User: The target is a TusE/DsrC/DsvC family sulfur relay protein.

Target sequence: MPDITKQIRNPETSSPETLDQQHDMAGWNRETGERVAAEEGVTMTDAHWEVVDFLRRHYLEHGPASSGRELAKALDEAFSGHGGSRYLHQLFIKGPVAQGSRIGGLPVPPYTEDESFGSAM

Starting minibinder: SAELRRFFLLLRMTLNTPSHIKIAEKSPEFRRIKDELDRLAKQATPGAKRRAAELLERMLKAAAPHKDSIVEHDIRELLKKARQ

Folding the sequences together gives this model.
């Protein structure tokens, strides 16, 4: 029989002691996010990290979004006090959903970046 | 349970965003509540979730003078989840 100390009790999550480690060992941390941001010409500020952190929490709670529209609506609601979509596009010129997801190491949802000219969601 | 662990992971991620940290730097009451919530997240029990709901209600009141819509939204969402 396998050693019970190596057995995973819950296939969805690990024990509380490993939550931070599991989060980092998913291959993402702030350093990797900054690398992606630099590749896209984004200088990250606390405001940018607030958005990326929101998207990562949304993914944890709901899984992959079914559409870019779903994330855009969730972001607009959460950031409405700062101006919603206008504020978010000032932070992420190419689209808060698309850029925020990439910087956050998350899949970009369907219908976020069609052949539309310029910005995306 | 997996649901409890997810709740407390969401709690920890939310409370350690820049907006929450900035209020905790300005408000000793908010900071004390945040510290207790961080401690409860290590327990991750049903009792800790019930206590977290009580603390989140107090945290929302402590946040109100700062007029931070992001923080207020985040706390309200956590309260909904704590009461489920």
């Amino acid at each position: 029989m396998p050693d019970i100390t190596k057995q995973i009790r819950n296939p969805e999550t690990s024990s509380p002691e490993t939550l931070d480690q599991q989060h980092d060992m998913a291959g993402w941390n702030r350093e990797t996010g900054e690398r992606v941001a630099a590749e896209e010409g984004v200088t990250m500020t606390d405001a940018h990290w607030e958005v990326v952190d929101f998207l990562r929490r949304h993914y944890l709670e709901h899984g992959p979004a079914s559409s870019g529209r779903e994330l855009a609506k969730a972001l607009d609601e959460a950031f409405s006090g700062h101006g919603g979509s206008r504020y978010l596009h000032q932070l992420f010129i190419k689209g808060p959903v698309a850029q925020g997801s990439r910087i956050g190491g998350l899949p970009v949802p369907p219908y976020t970046e069609d052949e539309s000219f310029g910005s995306a969601m | 349970s997996a649901e409890l662990r997810r709740f407390f992971l969401l709690l920890r991620m939310t409370l350690n965003t820049p907006s929450h940290i900035k209020i905790a730097e300005k408000s000793p009451e908010f900071r004390r509540i945040k510290d207790e919530l961080d401690r409860l997240a290590k327990q991750a029990t049903p009792g800790a979730k019930r206590r977290a709901a009580e603390l989140l209600e107090r945290m929302l009141k402590a946040a109100a003078p700062h007029k931070d819509s992001i923080v207020e939204h985040d706390i309200r969402e956590l309260l909904k989840k704590a009461r489920q």

Reply: All structures and binding changes here are computed by a model, not measured.

User: What do L10Y and S19R do to the binder?

Reply: This mutant is expected to be a far weaker binder than the starting design, which stays the reference. Binder Leu10 originally rests against target Arg57, Leu60 and Glu61, while binder Ser19 hydrogen-bonds to target Glu50. The mutant has no reliable pose, so crowding by either larger side chain is only a guess.

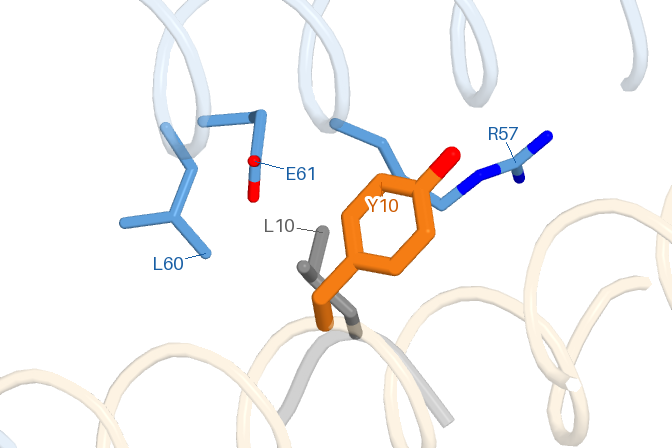
L10Y, with the old side chain in gray, the new one in orange, and target Arg57, Leu60 and Glu61 in blue. These views use one predicted model apiece and draw its polar contacts as dashes; the description keeps to bonds found in a majority of the models.

User: What about A44L with K81M?

Reply: It comes out behind in the prediction. Binder loop position 44 has no lasting target contact either way. Binder Lys81 forms a salt bridge with target Glu61, whereas Met81 makes no stable contact and the pose differs. Losing that charge pair may contribute.

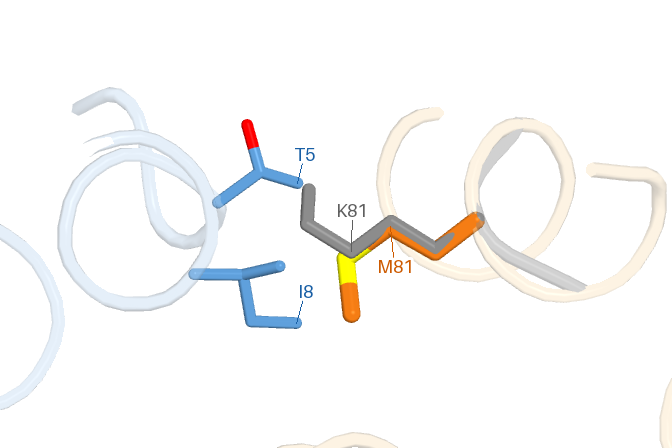
K81M with target Thr5 and Ile8, the old binder overlaid on the new pose.

User: And L9E with M13Y?

Reply: The pair is predicted to be very damaging. In the binder's first helix, Leu9 lies against target Leu60, and Met13 against target Arg56 and Arg57. The mutant cannot be placed reliably; a charge beside leucine or a bulky ring could be responsible.

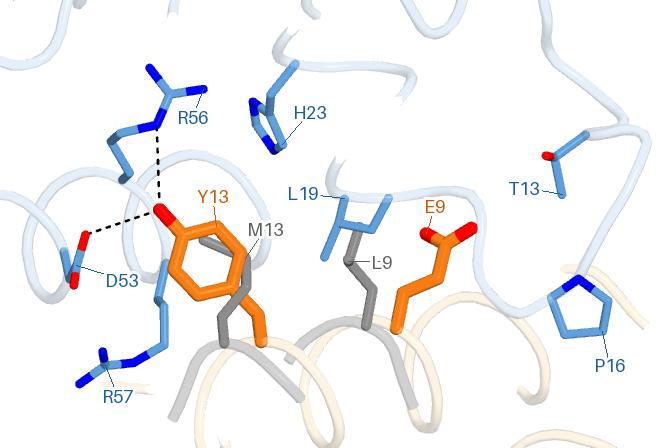
M13Y and L9E, with target residues including Leu19, Arg56 and Arg57.

User: How does R6M fare?

Reply: It is expected to be a much stronger binder and becomes the reference. Binder Arg6 only grazes target Leu60 and Glu61, while Met6 settles against that leucine as the pose shifts. A flexible nonpolar chain probably suits this hydrophobic spot better than a charged one.

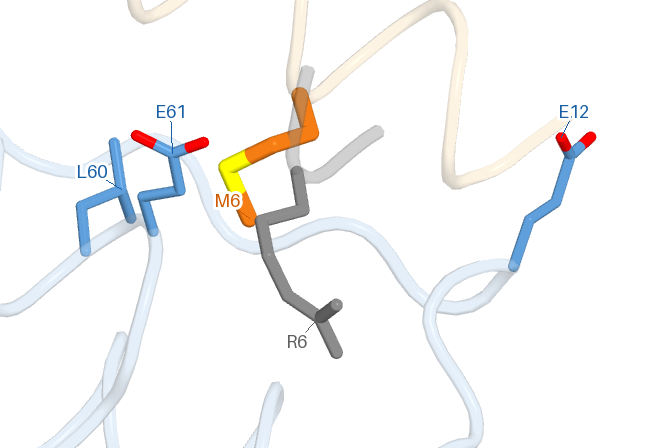
R6M with target Glu12, Leu60 and Glu61.

User: What happens with M13F and I70L?

Reply: The mutant is less likely to bind, by the model. Binder Phe13 keeps target Ile4 and Arg57 but trades Arg56 for Gln7 and Leu60. Binder position 70 exchanges target His82 for Ala78. The pose moves, and binder Leu10 loses target Arg57. Neither mutation can be blamed separately.

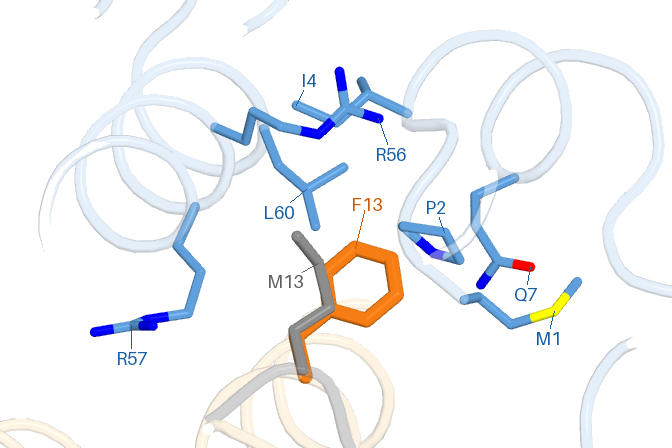
M13F with target residues including Ile4, Gln7, Arg56, Arg57 and Leu60.

User: What about L10A with N16G?

Reply: It comes out far behind in the prediction, with no dependable pose. Binder Leu10 sits against target Arg57 and Glu61, while binder Asn16 merely brushes target Met1. Alanine may leave a gap, and glycine may loosen the first helix.

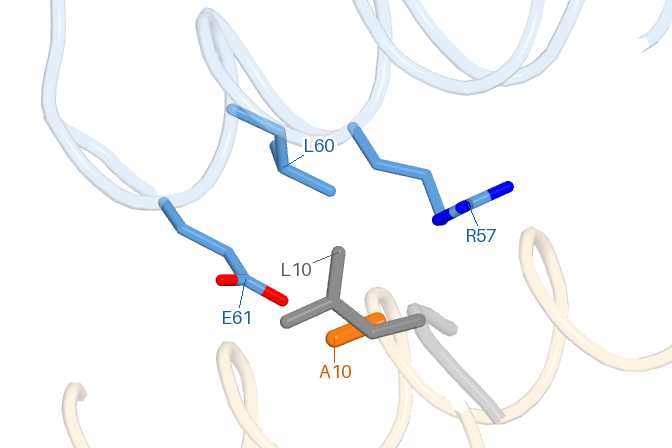
L10A with target Arg57, Leu60 and Glu61.

User: And R5Q with D74Q?

Reply: A much weaker binder is expected. Salt bridges disappear between binder Arg5 and target Glu12, and between binder Asp74 and target Arg57. The pose shifts, and binder Thr17 and Ile70 lose target Glu50. The glutamines apparently offer little in return.

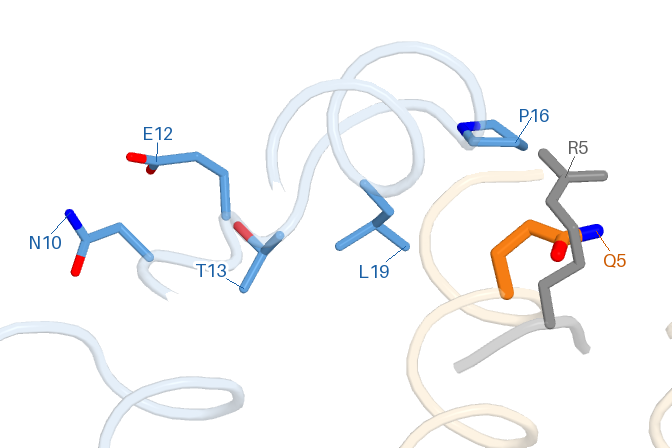
R5Q with target residues including Glu12, Pro16 and Leu19.

User: How about R5Y with H73F?

Reply: This is predicted to be damaging. Binder Tyr5 meets target Ile8 but gives up the salt bridge to target Glu12. Binder Phe73 touches target Glu77 and Ala78, as histidine does. The lost bridge is a plausible cause, though it is not isolated.

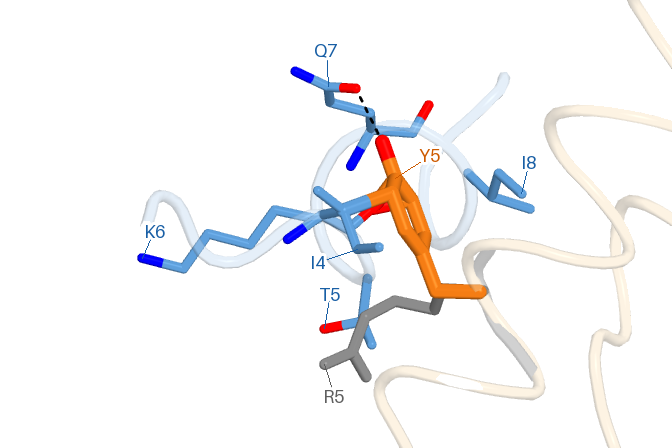
R5Y with target residues Ile4 through Ile8, the old binder overlaid on the new pose.

User: What do I70L and D74N do together?

Reply: They come out ahead in the prediction, giving a new reference. Binder Leu70 keeps target Glu50 and Phe79 and swaps His82 for Ala78. Binder Asn74 gives up the salt bridge to target Arg57 but removes a negative charge near target Glu50. Reduced repulsion may help, yet D74Q also removes that charge, and both it and I70L appear in losing pairs. Shape and the accompanying mutation probably matter.

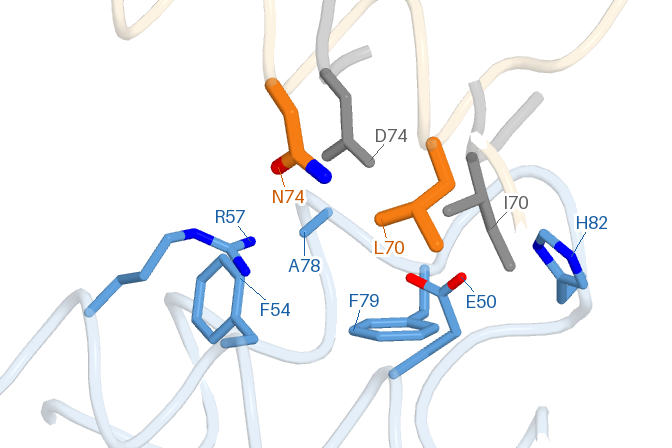
I70L and D74N with target residues including Glu50, Arg57, Ala78 and Phe79.

User: What about L10E alone?

Reply: The mutant is far less likely to bind, by the model, and has no trustworthy pose. Binder Leu10 nestles against target Arg57, Leu60 and Glu61. Glutamate probably sacrifices nonpolar packing and repels that Glu61. A need for leucine's shape would also fit the tyrosine and alanine mutants.

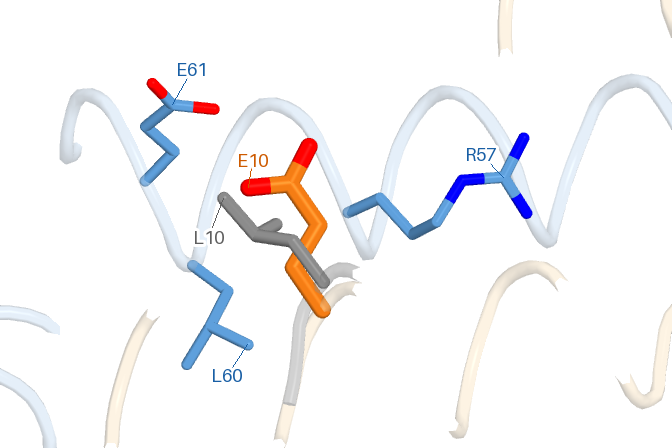
L10E with target Arg57, Leu60 and Glu61.

User: And M6K with L70Y?

Reply: They are predicted to be strongly damaging. Binder Lys6 leaves target Leu60 and hydrogen-bonds to the backbone of target Glu61. Binder Tyr70 adds hydrogen bonds to target Glu50 and Arg57. These gains do not explain the result, although a cost for charge at position 6 would agree with R6M.

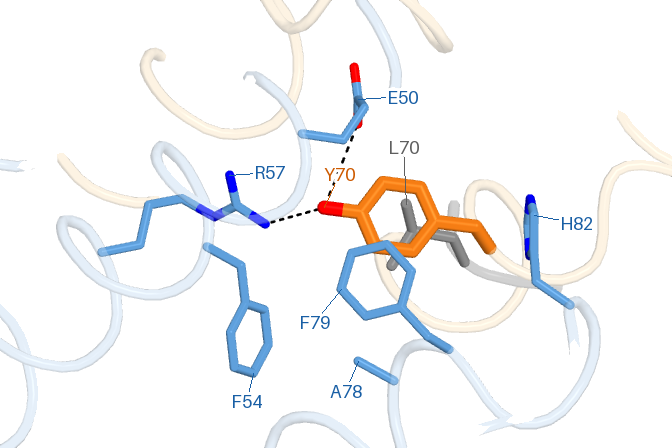
L70Y with target residues including Glu50, Arg57, Phe79 and His82.

User: How do A2K and R12Q fare?

Reply: They are predicted to be advantageous, and both join the reference. Unlike alanine, binder Lys2 reaches target Glu17 and Leu19. Binder Gln12 loses arginine's hydrogen bond to target Gln7, while binder Met6 gains target Leu19 and Glu61. Broader packing at the start of the helix may outweigh the lost bond, but the credit cannot be divided.

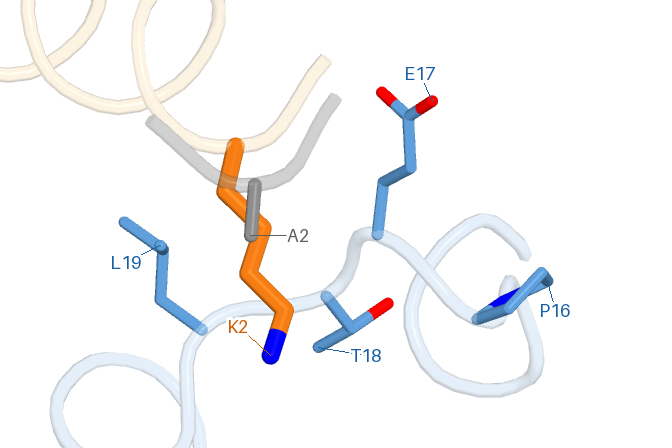
A2K with target Pro16, Glu17, Thr18 and Leu19.

User: What about M13Q with T17N?

Reply: This mutant is expected to be a far weaker binder. Binder Gln13 keeps target Arg57 but loses Ile4 and Arg56, and binder Asn17 only skims target Asp53, where threonine packs. As the pose shifts, binder Lys2 and Met6 leave target Leu19. New hydrogen bonds from binder Ser69 and Leu70 to the target backbone apparently cannot compensate.

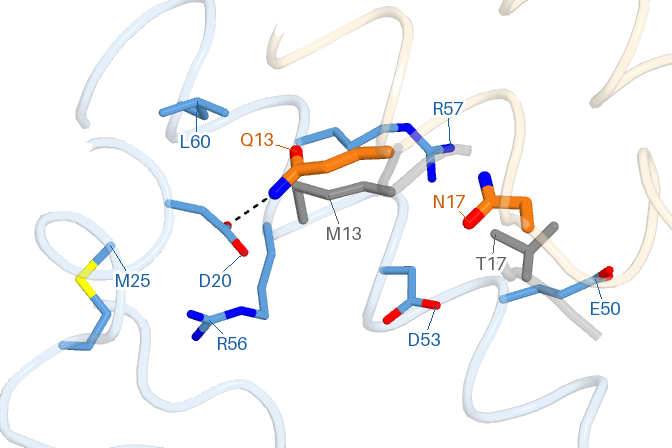
M13Q and T17N with target residues including Asp53, Arg56 and Arg57.

User: And K2P with T17M?

Reply: The prediction puts it far behind. Binder Pro2 loses lysine's contacts with target Glu17 and Leu19, while binder Met17 keeps target Asp53 and adds Glu50. The cost could lie in the lost packing or in a longer side chain disturbing the loop.

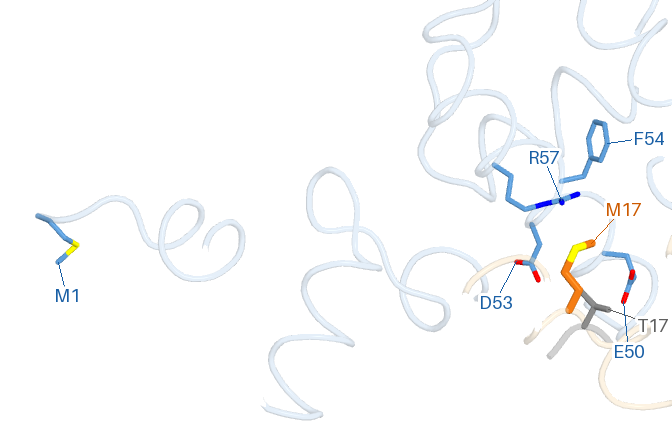
T17M with target residues including Glu50, Asp53 and Arg57.

User: What do R5P and L70P do?

Reply: By the model, binding becomes much less likely, and no clear pose emerges. In the reference, binder Arg5 hardly reaches the target, but binder Leu70 fits against target Glu50, Ala78 and Phe79. Both positions are helical, and proline, lacking a backbone amide hydrogen, may distort either helix.

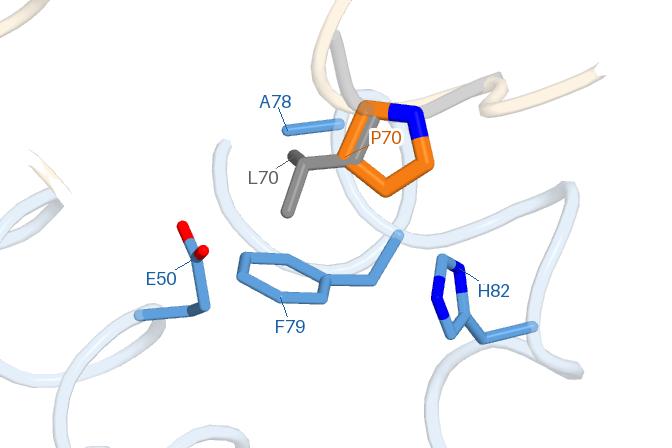
L70P with target Glu50, Ala78, Phe79 and His82, the mutant overlaid on the reference pose.

User: How about K2P with T17F?

Reply: The combination is predicted to be highly damaging. It replaces binder Lys2, beside target Glu17 and Leu19, and binder Thr17, beside target Asp53. Without a credible pose, contacts cannot settle the cause. Both K2P mutants also enlarge residue 17, so the effects remain entangled.

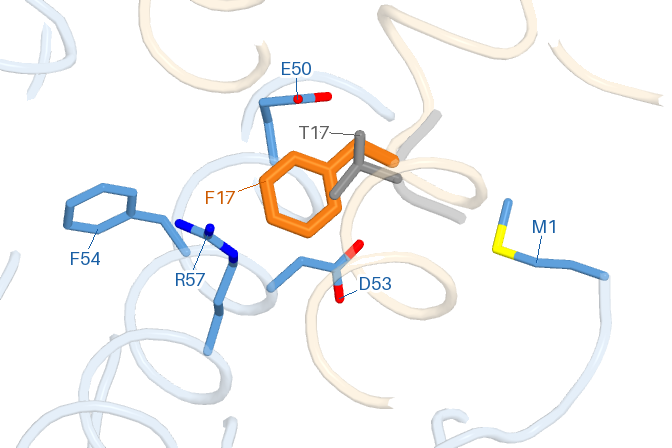
T17F with target residues including Glu50, Asp53 and Phe54.

User: And L70M alone?

Reply: It comes out far behind in the prediction. Binder Met70 retains target Phe79 but loses Glu50 and Ala78. Nearby, binder His73 loses target Glu77, and binder Asn74 loses a hydrogen bond it makes to target Arg57 in the reference. Leucine's compact, branched shape seems to seat this helix better.

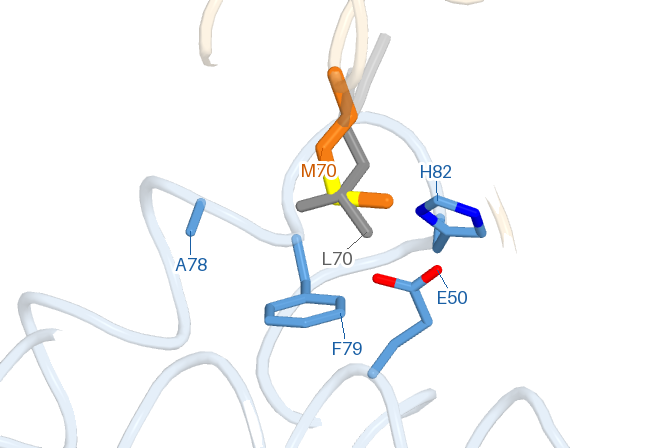
L70M with target Glu50, Ala78, Phe79 and His82.

User: What does M13R do?

Reply: It is expected to make a much weaker binder, with no reliable placement. Binder Met13 lies against target Ile4, Arg56 and Arg57, where another arginine would probably be repelled. Alongside the aromatic and glutamine mutants, this suggests a preference for a slim nonpolar chain.

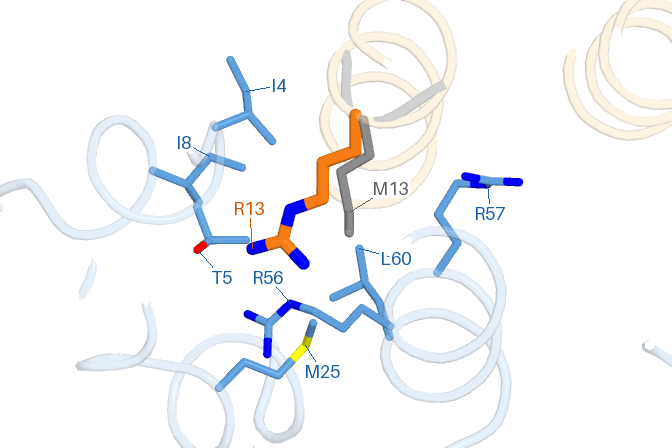
M13R with target residues including Ile4, Arg56 and Arg57, the mutant overlaid on the reference pose.

User: Which design is best overall, and what does this target want?

Reply: The best carries A2K, R6M, R12Q, I70L and D74N. It is expected to be a far stronger binder than the start, and its interface is predicted with confidence.

Final sequence: SKELRMFFLLLQMTLNTPSHIKIAEKSPEFRRIKDELDRLAKQATPGAKRRAAELLERMLKAAAPHKDSLVEHNIRELLKKARQ

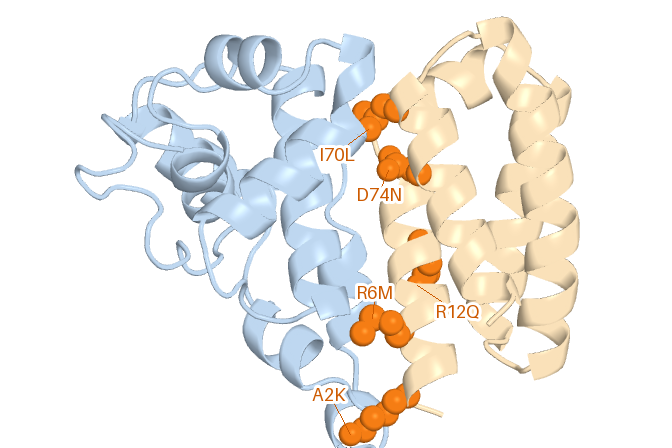
The final complex, with the target pale blue, the binder pale orange and side chains that differ from the start as orange spheres.

The predictions favor a nonpolar face on the binder's first helix: Met6, Leu9, Leu10 and Met13. It covers target Leu60 and nearby Ile4, Ile8, Leu19, Arg56, Arg57 and Glu61, whose charged members also offer carbon chains for packing. Single mutations support the choices at binder positions 6, 10 and 13. On the fifth helix, they favor branched Leu70 against target Glu50, Ala78 and Phe79.

Around this core, the favored design uses polar side chains. Binder Thr14 and Asn74 hydrogen-bond to target Arg57, binder Ser19 hydrogen-bonds to target Glu50, binder Lys81 pairs with target Glu61, and binder Lys2 lies along target Glu17 and Leu19. Their individual contributions are not isolated.

The predictions argue against charge at binder positions 6, 10 and 13, and against methionine at 70. Less directly, paired mutations caution against helical prolines, aromatic rings at 10, 13 or 70, larger residues at 17, and giving up nonpolar packing for extra hydrogen bonds.